Client: The target is plipastatin synthase subunit E from Actinomycetes, possibly a single domain of it: MDIATIENQIITWCRELGLKITSADDDFFACGGTSLTAVKLMNRADAQYSEDALSPDDLYERSSIAAIAATIHANLLETAPQR

The starting minibinder is: SESEEERFERKMIRQLRSLARLAKRASDDEKKRRLEEWARELRDYFDENFPDDSLREFDEVFREAMRRLRRR

Co-folded model of the target and the binder:
Amino acid sequence: MDIATIENQIITWCRELGLKITSADDDFFACGGTSLTAVKLMNRADAQYSEDALSPDDLYERSSIAAIAATIHANLLETAPQR
Amino acid sequence: SESEEERFERKMIRQLRSLARLAKRASDDEKKRRLEEWARELRDYFDENFPDDSLREFDEVFREAMRRLRRR
């Protein structure tokens, strides 16, 4: 799973949640993200990628779309090879 | 197994606990203001969806977080 694919998925989900995202440099909260939409985003990441792929701590601390995708990507790398 | 509604509530509760941790680490006034806005949104959600009886556990977590955000 490459980071660009994850980034596009996050943009799609954010738009479905009502955010006005124009680029991956946009900030989730500045574009209309709330605590409710944050949970919905995290639940979608859980279902599609892995449990706790995106934590509230990470989301709030690094909240641009690009940063969210990088967080998920890094978490997938840490969990995927440990079978 | 866990229903979608149960998973959503679990994540909302996790946000309260993350809020307390982030409030402890926030040293920047702008980050504190963003966390206060987030805390207010969570509080409004819980007041509207759990208006009475089940909020006491959440009240304690929420009060701890607000206490930390208002420290200098």

Consultant: All structures here are models, and the binding effects estimated from them have not been tested by experiment.

Client: Should I prioritize the binder mutation Q15D when choosing what to make?

Consultant: No, deprioritize it; predicted binding falls sharply. Q15, in the binder's first helix, hydrogen-bonds to the backbone of target S35 and rests against target V39, M42 and P56. With aspartate, no reliable bound arrangement emerges, plausibly because burying a negative charge on that largely nonpolar patch is costly.

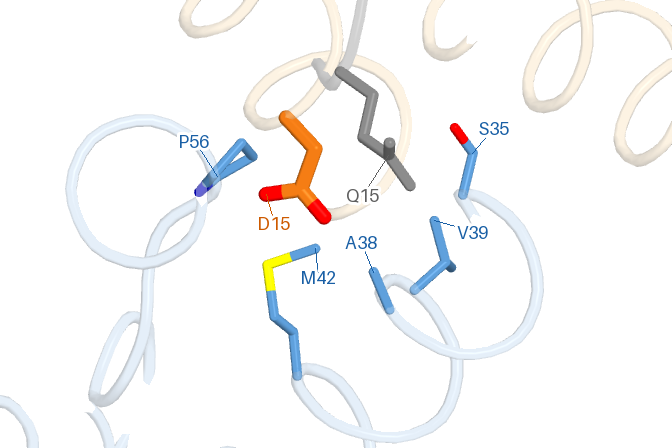
Q15D beside target S35, V39, M42 and P56, with the old side chain gray, the new one orange and target residues blue. Here and below, any dashes link polar atoms that lie close in one sampled model; the text counts only contacts that most of the models share.

Client: Compare the Q15S mutant with the running best: which binds more tightly?

Consultant: Q15S is predicted to, and it becomes the running best. Serine gives up glutamine's contacts and touches target Y60, while binder K11 reaches target M42 and binder S18 bonds to the backbone of target D57. A small, neutral residue may let the helix settle more comfortably.

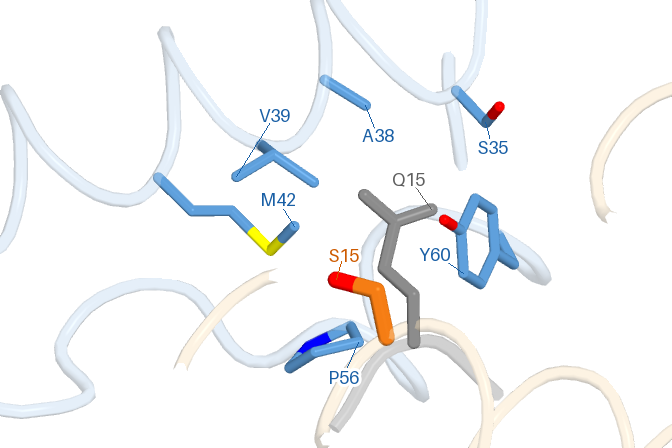
Q15S with target S35, V39, M42, P56 and Y60.

Client: Is the R25M mutant a stronger binder?

Consultant: No, it is expected to bind about as well, so R25 stays. This first-helix position loses its salt bridge to target E61, while binder R10 gains one to target E51. The lost bridge may matter little, or the new one may compensate.

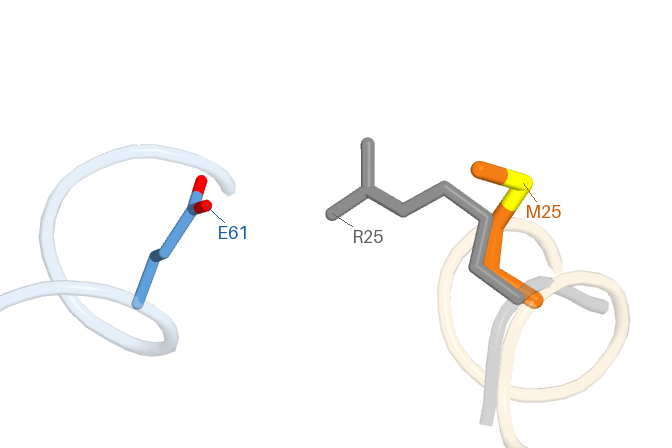
R25M with target E61.

Client: Should L22N together with E41W be avoided?

Consultant: Yes, modeled binding drops steeply. Binder L22 lies against target Y60 and E61, and binder E41, in the second helix, touches target T34 and hydrogen-bonds to target S35. The mutant has no convincing placement on the target. Lost nonpolar contact or tryptophan's bulk could be responsible, but the two cannot be separated.

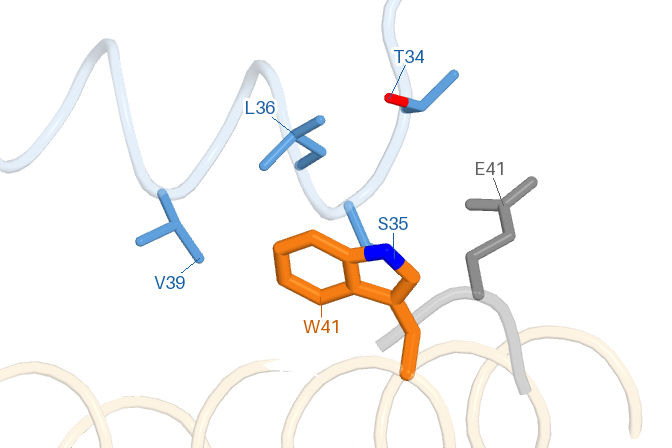
E41W with target T34, S35, L36 and V39.

Client: Would L22T leave the binder binding any differently from the running best?

Consultant: Yes, more weakly, by prediction. Where leucine covers target Y60 and E61, threonine only grazes Y60. Small gains elsewhere do not make up for it, suggesting that this position needs a longer nonpolar side chain to reach the ring.

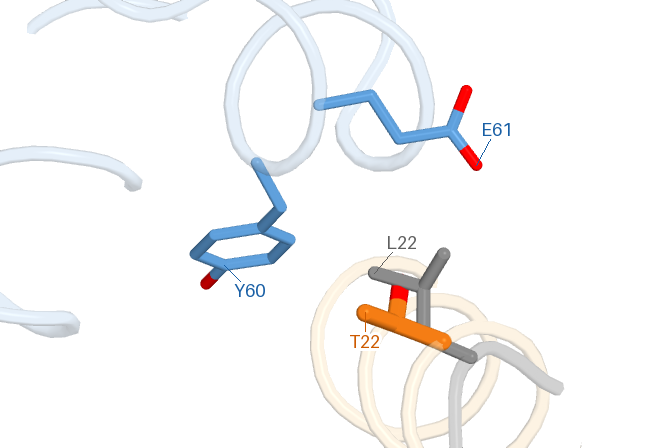
L22T with target Y60 and E61.

Client: Should I put F8R high on my list?

Consultant: No, move it down; computed binding falls. F8, in the first helix, sits against target L36, V39 and K40. Arginine merely brushes target N43, and binder E41 loses a hydrogen bond to target S35. A positive charge probably suits this greasy patch poorly, especially beside a lysine.

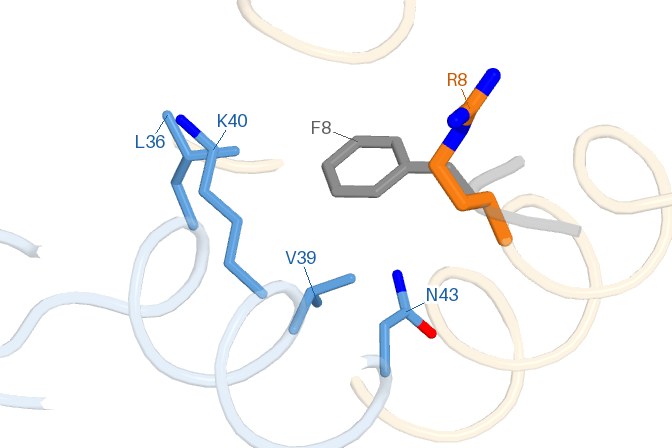
F8R with target L36, V39, K40 and N43.

Client: Between the L19I mutant and the running best, which binds more tightly?

Consultant: The mutant does in the predictions, so L19I is carried forward with Q15S. Both side chains meet target Y60 from the first helix, and binder S18 loses its own contact with that ring. These contacts don't explain the gain.

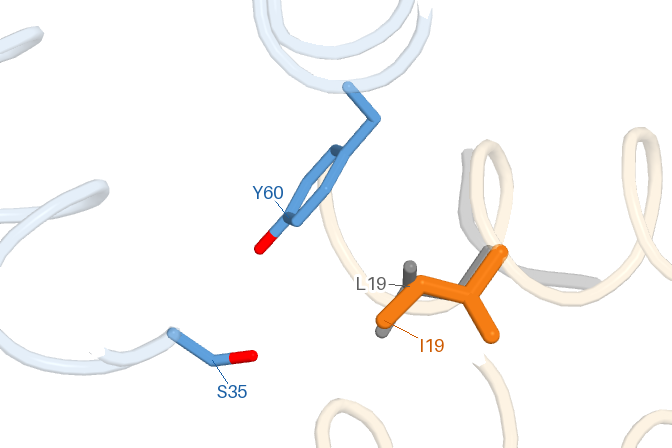
L19I with target S35 and Y60.

Client: Is the mutant with K11R and I19L a stronger binder?

Consultant: No, it is predicted to be much weaker. Arginine keeps lysine's salt bridges to target D46 and D52, but shifts from target M42 toward N43. The restored leucine has no lasting target contact, and binder S15 also leaves target Y60. Undoing L19I probably contributes, so arginine's share is uncertain.

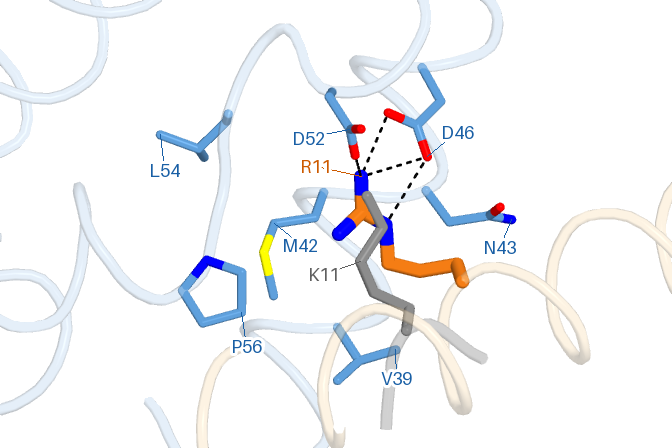
K11R with target V39, M42, N43, D46 and D52.

Client: Should I avoid combining S18N and I19A?

Consultant: Yes, expected binding drops a long way. Binder S18 nestles against target P56 and hydrogen-bonds to both the backbone and side chain of target D57, while binder I19 meets target Y60. The mutant yields no dependable complex. Asparagine may fit poorly, alanine may leave a gap, or both.

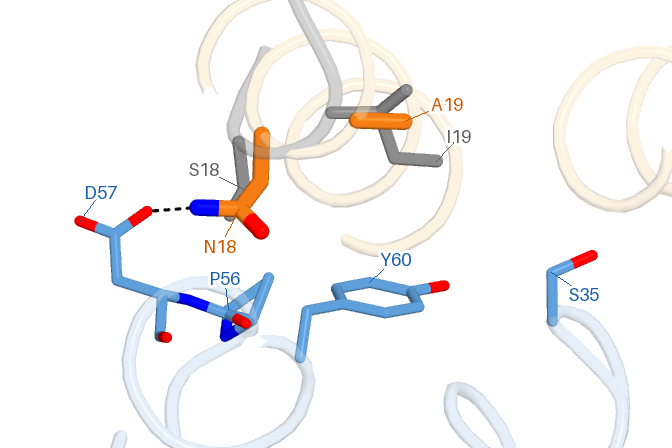
S18N and I19A with target S35, P56, D57 and Y60.

Client: Would S18F make any difference to binding?

Consultant: Yes, the mutant is modeled as binding far more weakly. Phenylalanine touches target D57, Y60 and E61, but cannot supply serine's hydrogen bonds. Binder F8, K11 and S15 each lose a contact too, as though the large ring pries the first helix out of position.

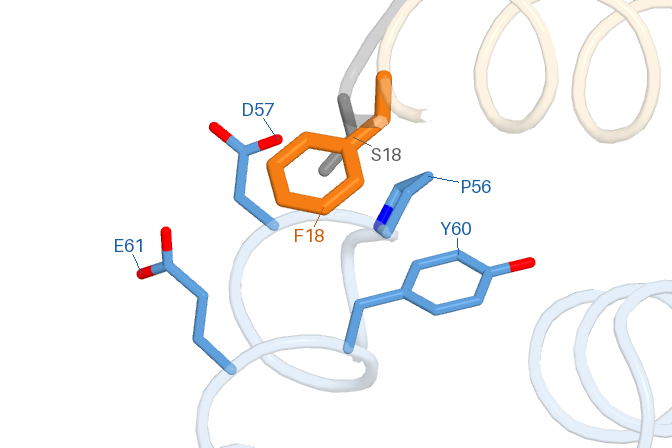
S18F with target P56, D57, Y60 and E61.

Client: Should I prioritize K11L with L22M?

Consultant: Yes, predicted binding rises, and both join the running best. Binder L11 gives up lysine's salt bridges to target D46 and D52 and lies against target M42 and N43. Binder M22 keeps the contact with target Y60, and binder R7 and F8 newly engage target N43. Better nonpolar fit may outweigh the lost charge pairs, though neither mutation can be credited alone.

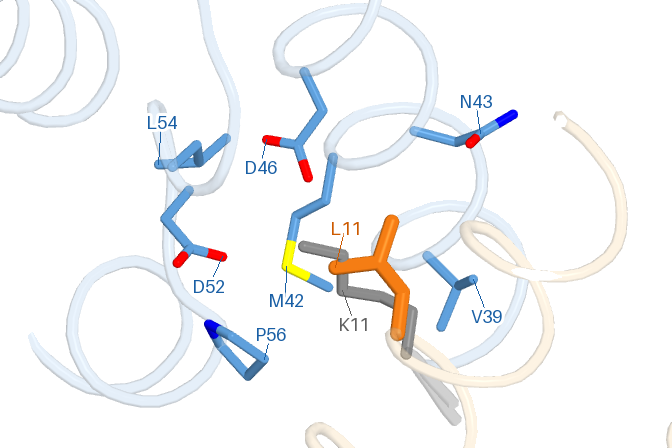
K11L with target V39, M42, N43, D46 and D52.

Client: Compare the mutant carrying E4M and L11F with the running best: which holds the target more tightly?

Consultant: The running best is expected to. Early in the first helix, methionine loses glutamate's hydrogen bond to target N43. Binder F11 adds contacts with target D46 and P56, yet binder E41 loses hydrogen bonds to target T34 and the L36 backbone. The ring may shift the binder, but either mutation could be the cause.

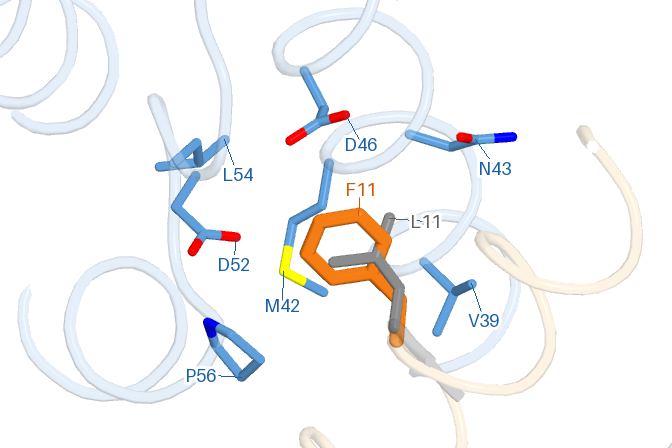
L11F with target M42, N43, D46 and P56.

Client: Do L42K and Y45I together make a stronger binder?

Consultant: No, a far weaker one, according to the predictions. In the second helix, L42 rests on target S35 and binder Y45 on target L36. With both replaced, the binder finds no well-defined position. Burying lysine's charge and removing the aromatic cover are both plausible causes.

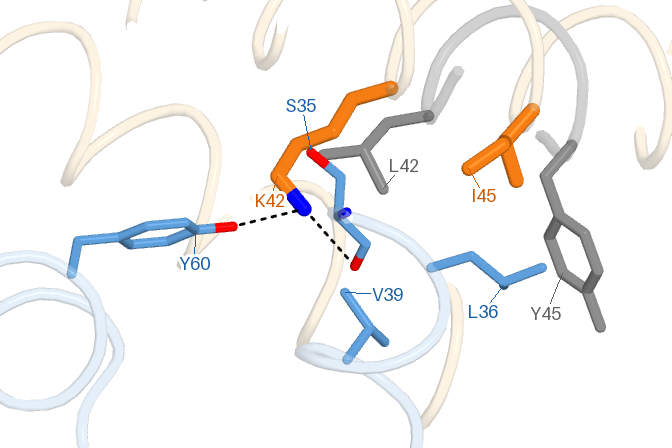
L42K and Y45I with target S35, L36, V39 and Y60.

Client: Should F8Y be avoided?

Consultant: Not necessarily; its computed effect is neutral, and F8 stays. Tyrosine meets the same target residues, V39, K40 and N43. The ring seems to do the work, with the added hydroxyl tolerated.

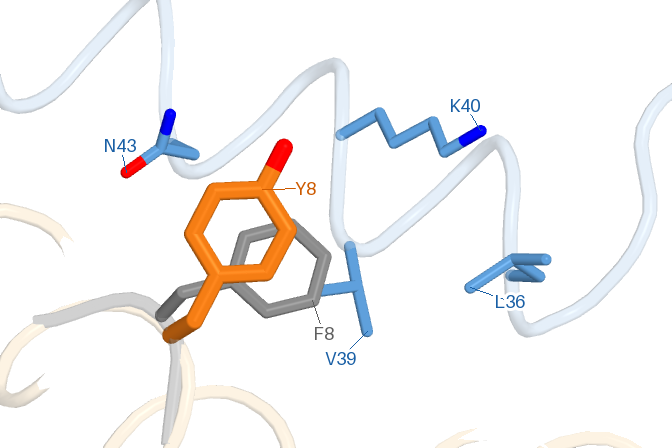
F8Y with target L36, V39, K40 and N43.

Client: Would a mutant with E41I and F46V bind any differently from the running best?

Consultant: Yes, it is predicted to bind more strongly, and both mutations are kept. Binder E41 hydrogen-bonds to target T34, S35 and the L36 backbone, whereas isoleucine simply fits against T34 and L36. Binder position 46, also in the second helix, has no persistent target contact before or after. Isoleucine may spare the cost of stripping water from a charge, but an indirect effect of F46V remains possible.

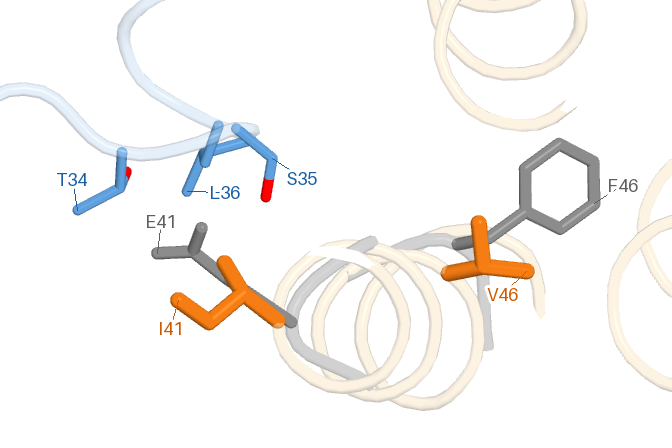
E41I and F46V with target T34, S35 and L36.

Client: Does F8M with R10Y deserve priority?

Consultant: Not particularly; modeled binding is essentially unchanged, and neither is kept. Methionine holds on to target V39 and N43 but leaves K40. At binder position 10, salt bridges to target D46, E51 and D52 give way to a hydrogen bond with D52. Those bridges may add little, unless the two mutations offset each other.

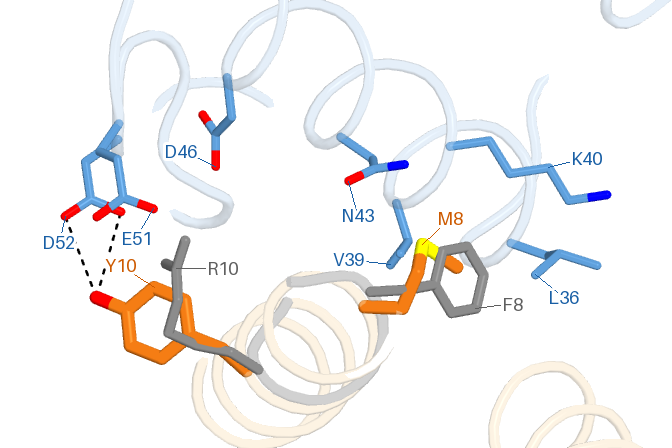
F8M and R10Y with target V39, K40, N43, D46, E51 and D52.

Client: Which design comes out best overall?

Consultant: The one carrying K11L, Q15S, L19I, L22M, E41I and F46V. It is predicted to bind far better than the starting design, and its interface is modeled with confidence. Its sequence is: SESEEERFERLMIRSLRSIARMAKRASDDEKKRRLEEWARILRDYVDENFPDDSLREFDEVFREAMRRLRRR

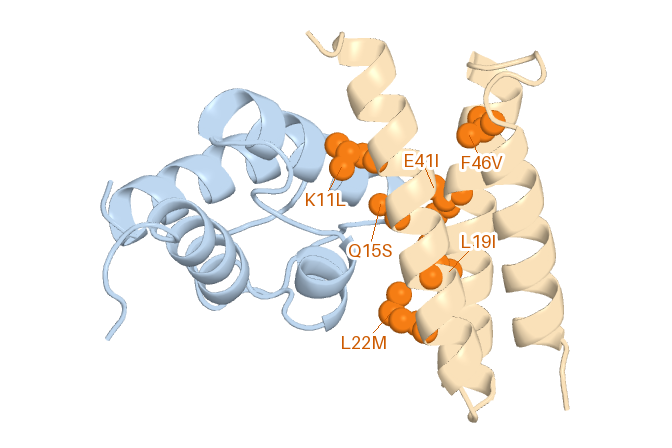
The whole final complex, with the target pale blue, the binder pale orange and side chains that differ from the start as orange spheres.

Client: What does this target want from a binder?

Consultant: The predictions favor nonpolar cover on two parts of the target. Around target Y60, that means isoleucine at binder position 19 and leucine or methionine at 22, alongside the unmutated W38. Along the target stretch from T34 to N43, it means a ring or possibly methionine at binder position 8, with L11, I41, L42 and Y45, although the evidence for those four comes from paired mutations.

Between these regions, the predictions favor small, neutral side chains: serine at binder position 15, beside target P56, and at 18, where it hydrogen-bonds to target D57. Binder R10, R14 and R21 pair with the target's acidic residues, but the salt bridges from binder positions 10, 11 and 25 appear replaceable.

The changes they disfavor in the binder are aspartate at 15, arginine at 8, bulk at 18 and a short polar residue at 22.